The target is a bacterial protein containing a GatB/YqeY domain. The site considered here spans several helices and the loops beside them, mixing nonpolar side chains with polar and charged ones. The binder is a nanobody of 126 residues.

Target sequence: MTLVNNIQSTMQAAMKSGDSDRVRTLRTLLAKLKEKSIEKGDDLNDGEIIKVFQTAAKQRKESAEMYEKGGRNELAEAELNELAIIEEYLPNQMSKEALAEIVDSVINETGAESMQDMGKVMPEVMKRVAGQADGSTVQELVRTRLSG

Starting nanobody: QVQLVETGGGLVQPGGSLRLSCTASGFTFSTTRPRWVRQAPGKGLEWLSGISARYGLTTYADSVKGRFTISRDNAKNTLYLQMNSLQPDDTAVYFCAASYRYIDSESGELRSTNYWGQGTQVTVSS

Predicted complex (target, then binder):
């Protein structure tokens, strides 16, 4: 079963149980997925779907922080509720050990030796981590490997 | 060996409190979605509470909201469930569970590995 079909089934179940926050959140995400599929001209694979969800999650987290700083705690709570729902569809973060193995493999395969090689290492690592590590965490590890 | 071990169950009077613990070995809770689930006699599994993986958000089933509190101690690799205001219908076997969701590098599919404990009995009676 594709991730899109699983999301649609989950939304149907939420409609039956009256979980309106989940229905609204998933409907918004499905609309974004359709938009991206049209831009691509083809169905999205699960990695592409996860990237859409990562963007949506980051936006909710940033909005909640903004509302908290502005004293709008009710609005922050609404954003955090949506964030919790989106997070159910995100992969877990990769362990430091697993990430290091990927970084070391890419450095070896590309022959990277220095910071000047960052541009050929980073895209391949980010492709392989597939959203299971933050870009800043990956960048710092790659920098450490290439500068040391 | 991957293992989850629950402790802290027992017999308690109505209105009482218990704290359940679940210690993981062979993996770390901080990279998973830990949760508590219970099974009352003759009933199916009921999800009670969980912690989200990326941002650590706690969620609760309506049946326990306000009475139960989930938490974890990553240094001890231990998940907790504080249970207050217990009633006879809270009688169940309580399971610790965790899931690890990842993208399969060959297929690109989102997959899960699920870990379950053996359960600990909680009995609430006068």
């Amino acid at each position: 079963m594709t991730l899109v079909n699983n999301i649609q089934s989950t939304m149907q179940a939420a409609m039956k149980s009256g979980d309106s926050d989940r229905v609204r959140t998933l409907r918004t995400l499905l609309a974004k997925l359709k938009e991206k599929s049209i831009e691509k001209g083809d169905d999205l694979n699960d990695g592409e779907i996860i990237k859409v969800f990562q963007t949506a999650a980051k936006q909710r987290k940033e909005s909640a922080e903004m509302y908290e700083k502005g004293g709008r705690n009710e609005l922050a709570e609404a954003e955090l509720n949506e964030l919790a729902i989106i997070e159910e569809y995100l992969p877990n973060q990769m362990s430091k050990e697993a990430l290091a193995e990927i970084v070391d493999s890419v450095i070896n395969e590309t022959g990277a030796e220095s910071m000047q090689d960052m541009g050929k290492v980073m895209p391949e690592v980010m492709k392989r981590v597939a959203g299971q590590a933050d870009g800043s965490t990956v960048q710092e590890l790659v920098r450490t490997r290439l500068s040391g | 060996q991957v293992q989850l071990v629950e402790t802290g169950g027992g017999l308690v009077q109505p209105g009482g409190s218990l704290r359940l613990s679940c210690t993981a070995s062979g993996f770390t809770f901080s990279t998973t979605r830990p949760r508590w689930v219970r099974q009352a006699p003759g009933k199916g599994l009921e999800w009670l509470s969980g912690i989200s993986a990326r941002y650590g958000l706690t969620t609760y089933a309506d049946s326990v909201k306000g009475r139960f509190t989930i938490s974890r101690d990553n240094a001890k690799n231990t998940l907790y469930l504080q249970m207050n205001s217990l009633q006879p219908d809270d009688t169940a076997v309580y399971f610790c569970a965790a899931s690890y969701r990842y993208i399969d590098s060959e297929s690109g599919e989102l997959r899960s590995t699920n870990y379950w404990g053996q359960g600990t009995q909680v009995t609430v009676s006068s």

Every structure and outcome below is a computed prediction, and none comes from a measurement. Numbering runs sequentially along each chain rather than by an antibody scheme. Each trial mutates the incumbent, meaning the best design so far. At first this is the starting nanobody, which cannot be placed reliably on the target.

What does Y100→N do, exchanging an aromatic ring in the binder's CDR3 for a small amide? The tyrosine has no dependable contacts to judge by. The variant scores about level with the start, which remains the incumbent. N100 is modelled with a hydrogen bond to the target's N92, but that brings no clear gain.

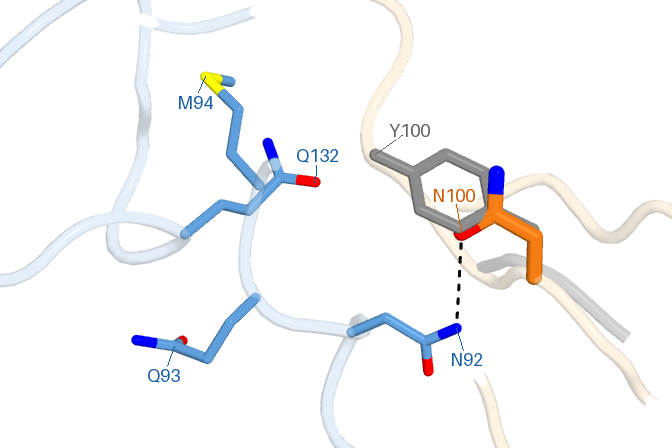
Y100→N, with the old side chain in gray, the new one in orange, and target residues N92, Q93, M94 and Q132 in blue. These views use one predicted model apiece and draw its polar contacts as dashes; the text follows the consensus of the predictions, so the two can differ.

How does R54→T fare, removing a positive charge from CDR2? The arginine's partners are likewise unknown at this stage. Predicted binding hardly moves, and the mutation is set aside. The threonine hydrogen bonds to the target's E87 through both backbone and side chain, so plausible polar contacts alone need not improve a design.

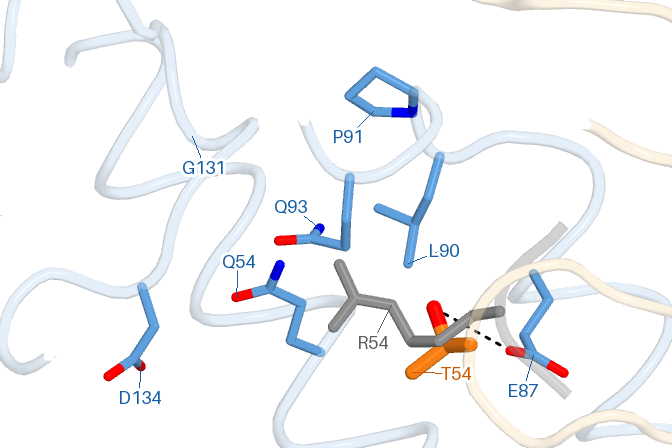
R54→T among target residues including E87, Q93, G131 and D134.

Does it matter if an acid in CDR3 becomes an aromatic residue, as in E109→Y? No contacts can be assigned to the glutamate. The modelled interaction stays about the same, and the start is retained. The tyrosine only grazes the target's T2 and D46, probably too peripheral a position for its ring to contribute.

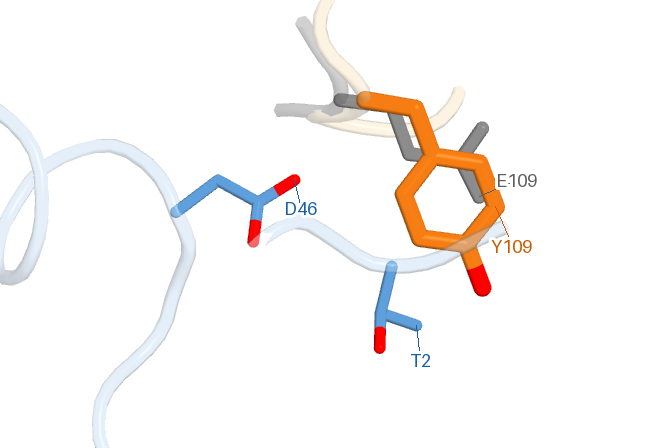
E109→Y beside target residues T2 and D46.

What follows from S52→T + L110→F, which adds a methyl group in CDR2 and an aromatic ring in CDR3? Neither original residue has established partners. The pair is predicted to stabilize the complex and becomes the incumbent. T52 rests against the target's A84 and E87 and hydrogen bonds to E87, while F110 lies against the target's I50, L90 and P91. Covering more nonpolar surface plausibly helps seat the nanobody, though the credit cannot be divided between the mutations.

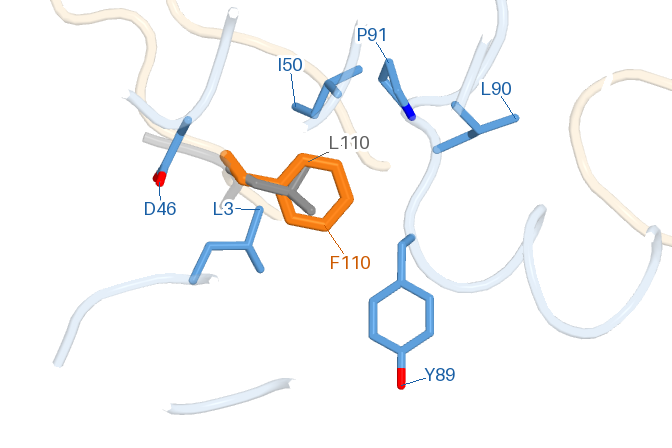
L110→F with target residues L3, D46, I50, Y89, L90 and P91.

What does a hydroxyl change when A53→S places one in CDR2? The alanine touches the target's N92, and its backbone hydrogen bonds to E87. The variant scores much like the incumbent, so alanine stays. Serine keeps the backbone bond, loses the packing against N92 and finds no new partner on the target.

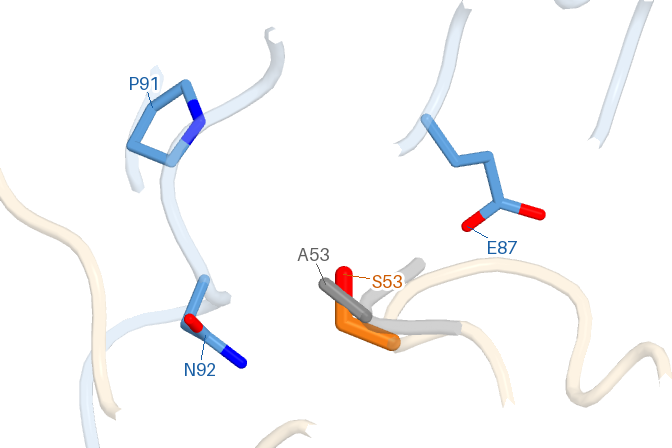
A53→S near target residues E87, P91 and N92.

How does the complex respond to L57→T + I103→L? In CDR2, L57 lies against the target's L83 and A84; in CDR3, I103 contacts the target's I50 and makes a backbone hydrogen bond to Q132. The modelled interaction gets weaker, and both mutations are dropped. The variant has no reliable placement. A smaller, more polar residue at 57 or altered branching at 103 could disturb packing, but this trial cannot separate them.

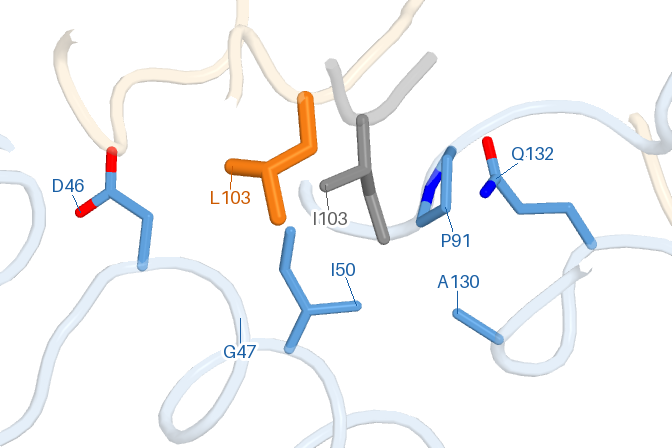
I103→L laid onto the earlier design's pose, with target residues including I50, P91, A130 and Q132.

What happens when T52→K + R101→Y adds a positive charge to CDR2 and removes one from CDR3? T52 sits against the target's A84 and E87, while R101 hydrogen bonds to the backbone of the target's E88 and, through its own backbone, to N92. The pair scores far below the incumbent and is discarded. No trustworthy contacts emerge. Lysine may be too long for the threonine's place, or tyrosine may disrupt the bonding around 101; either could be responsible.

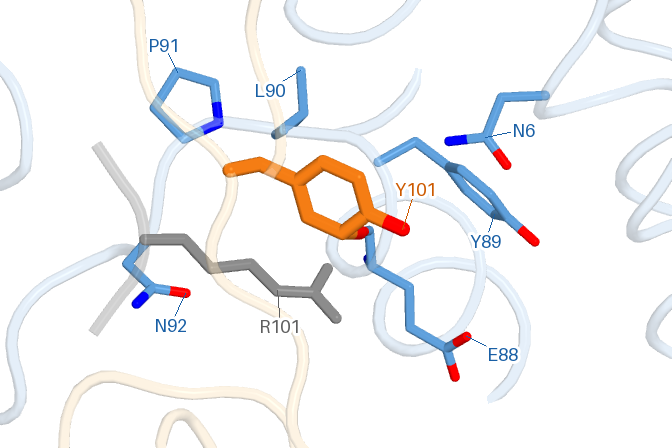
R101→Y with target residues N6 and E88 through N92.

What is the effect of R33→I in CDR1? The arginine hydrogen bonds to the target's backbone at E87 and L90, and both touches and bonds to N92. Predicted binding is essentially unchanged, and the incumbent stands. Isoleucine retains only the packing against N92. The arginine's bonds may therefore be worth little overall, perhaps because ordering a long, charged side chain and stripping away its water offsets them.

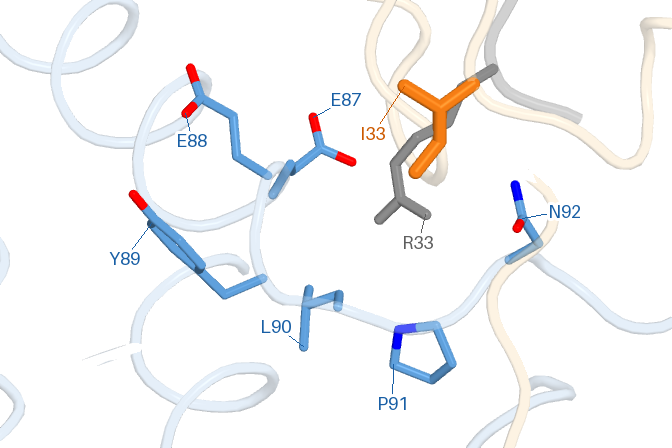
R33→I facing target residues E87 through N92.

How does L57→N compare, keeping roughly the same size while changing polarity? This CDR2 leucine contacts the target's L83 and A84. The mutation is predicted to destabilize the complex greatly, so leucine is kept. The nanobody can no longer be positioned with confidence. An amide is probably a poor match for this nonpolar helix surface, which offers little to replace its hydrogen bonds with water.

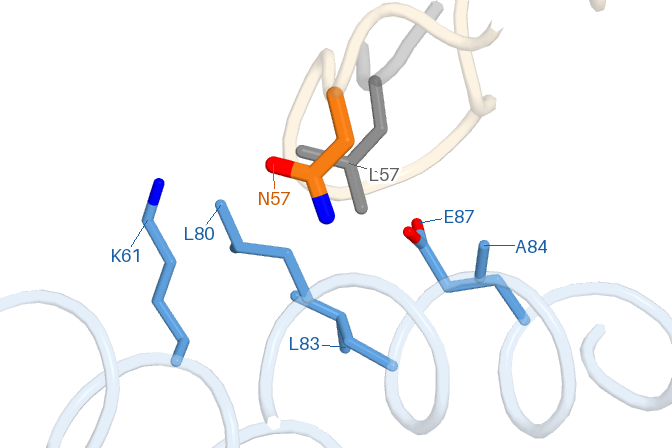
L57→N with target residues K61, L80, L83, A84 and E87.

And what of Y55→L, nearby in CDR2? The tyrosine lies across the target's A57, K61, L83 and E87, with a backbone hydrogen bond to E87. The modelled interaction becomes much weaker, and the mutation is rejected. There is no dependable structure to inspect, but leucine may lack the reach and flat face needed to cover those residues. Being hydrophobic is apparently insufficient here.

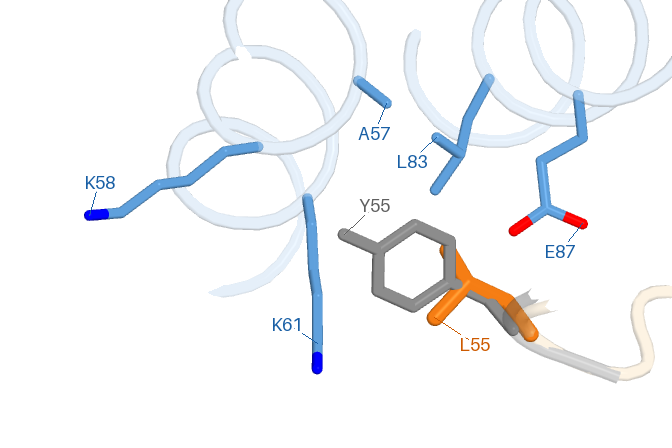
Y55→L with target residues A57, K58, K61, L83 and E87.

Where does T32→L + Y55→E lead? The backbone of T32, in CDR1, hydrogen bonds to the target's N92, and Y55 has both the target's K61 and E87 among its neighbours. The combination is predicted to diminish binding and is not carried forward. Its placement is uncertain. Glutamate could in principle pair with K61, but it also puts a negative charge near E87. Loss of the ring would fit the previous trial, although the mutation at 32 may contribute too.

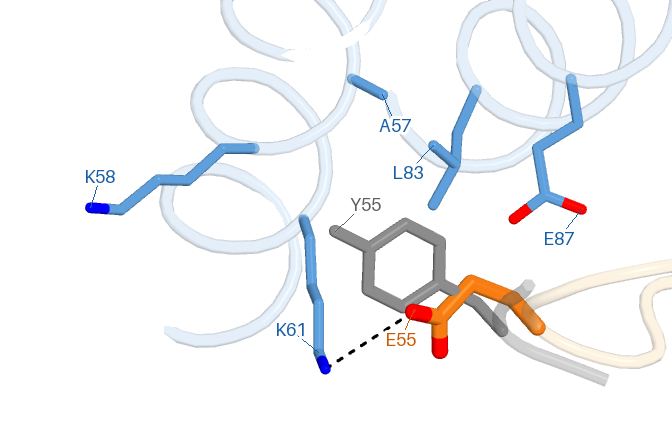
Y55→E with target residues A57, K58, K61, L83 and E87.

What comes of shortening a CDR3 side chain with R101→N? The arginine bonds to the backbone of the target's E88, while its own backbone pairs with N92. This variant scores above the incumbent and replaces it. Asparagine preserves those bonds, adds one to the backbone of the target's L90 and nestles against P91. Elsewhere, binder Y100 gains a hydrogen bond to Q132 and the backbone of F110 gains one to D46, while R33 loses its hydrogen bonds to the target. A compact amide seems well suited to this stretch of accessible backbone.

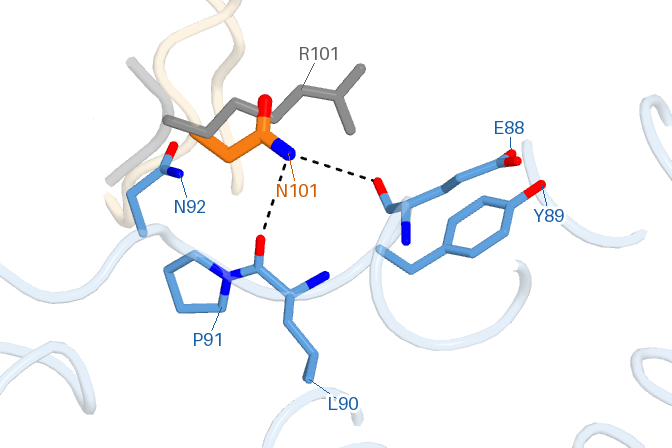
R101→N alongside target residues E88 through N92.

Does a larger side chain in CDR1, T32→Y, make a difference? In the current incumbent, the threonine only brushes the target's N92. The mutation is predicted to boost binding and is adopted. Tyrosine also makes just a glancing contact with N92, so its own contacts do not explain the gain. The loops may settle differently: binder R33 recovers its hydrogen bonds, A53 loses its packing against N92, and R54 loses its bonds to the target's E87 and G131.

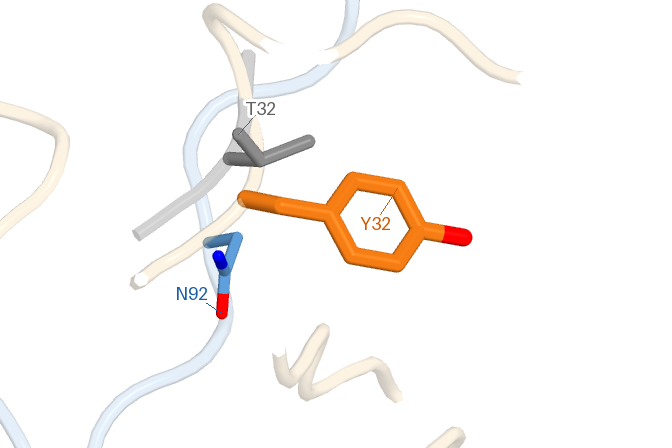
T32→Y beside target residue N92.

What does a negative charge do in CDR2, through L57→D? The leucine now contacts the target's L80, L83 and A84, with K61 nearby. The result scores far below the incumbent, which keeps its leucine. Aspartate forms a salt bridge with K61 and touches L80, but gives up L83 and A84. Binder R33 loses its hydrogen bonds, while A53, R54 and T59 pick up contacts. As with asparagine, the likely cost is lost nonpolar packing, which the salt bridge does not repay.

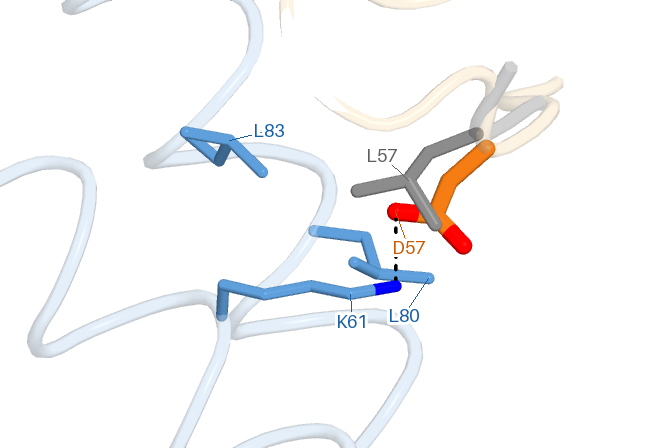
L57→D, with the old binder laid onto the new pose, near target residues K61, L80 and L83.

How does an acid fare in CDR3, with Y100→E? The tyrosine leans on the target's N92 and hydrogen bonds to Q132. The modelled interaction gets weaker, so tyrosine remains. Glutamate scarcely reaches N92 and lacks the Q132 bond, suggesting that the ring and its hydroxyl are useful here. Asparagine was tolerated earlier, but in a design with no settled tyrosine contacts to lose.

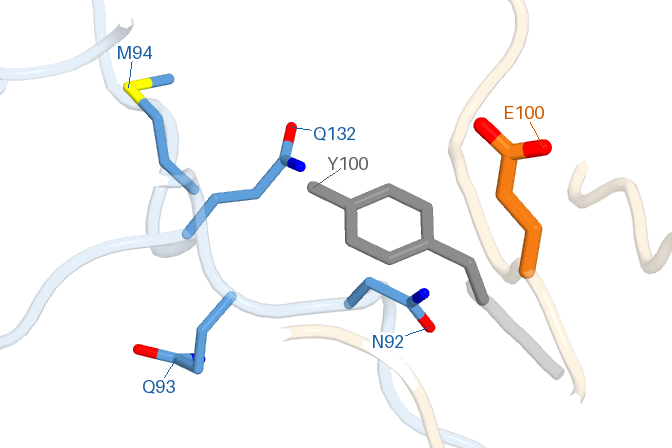
Y100→E with target residues N92, Q93, M94 and Q132.

What happens when R33→A trims this CDR1 side chain to a methyl group? The arginine currently bonds to the target's backbone at E87 and L90, and both packs against and bonds to N92. The mutation is predicted to stabilize the complex, giving a new incumbent. Alanine hardly touches N92, but binder A53 regains its packing there and R54 regains its bonds to E87 and G131, while I103 loses contact with the target's P91. Since isoleucine brought no gain in an earlier incumbent, the benefit may come from small size, which could leave CDR2 room to settle.

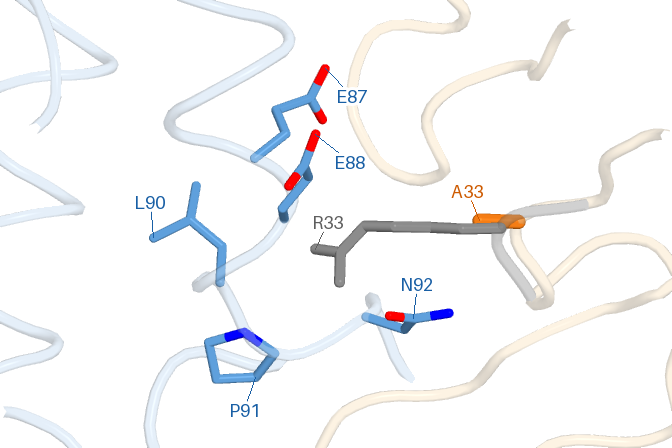
R33→A with target residues E87, E88, L90, P91 and N92.

The best design overall carries T32→Y + R33→A + S52→T + R101→N + L110→F. It scores far above the start, and its interface is predicted with moderate confidence.

Final nanobody: QVQLVETGGGLVQPGGSLRLSCTASGFTFSTYAPRWVRQAPGKGLEWLSGITARYGLTTYADSVKGRFTISRDNAKNTLYLQMNSLQPDDTAVYFCAASYNYIDSESGEFRSTNYWGQGTQVTVSS

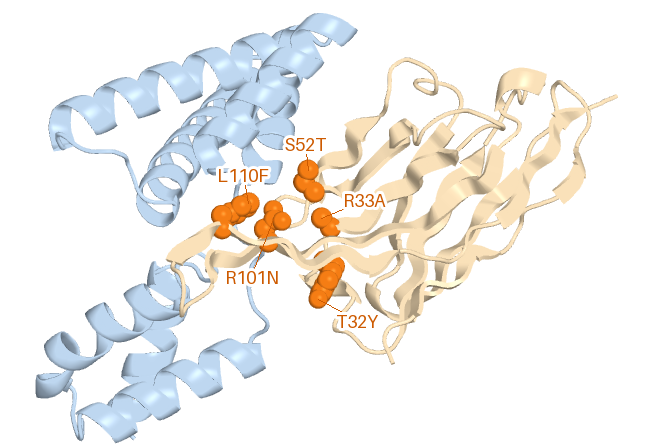
The whole final complex, with the target in pale blue, the binder in pale orange and the side chains that differ from the start as orange spheres.

For this target, the predictions favor nonpolar packing on either side of a hydrogen-bonded centre. On one side, binder F110 covers the target's L3, D46, I50, Y89 and L90, with I103 against I50 and A130. On the other, CDR2 does best with leucine at 57 against the target's L80, L83 and A84, an aromatic tyrosine at 55 across K61, L83 and E87, and a compact threonine at 52 bonding to E87. The evidence for T52 and F110 applies to them as a pair.

In the centre, the predictions favor a short amide at binder position 101 to engage the target's backbone from E88 to N92, and tyrosine at 100 to reach N92 and Q132. Binder R54 adds a modelled salt bridge to the target's D134. In CDR1, a small residue is preferred at 33 and tyrosine at 32, the latter for unclear reasons. The changes to avoid are polar or acidic residues at 57, loss of the ring at 55, an acid at 100, and lysine at 52 combined with tyrosine at 101.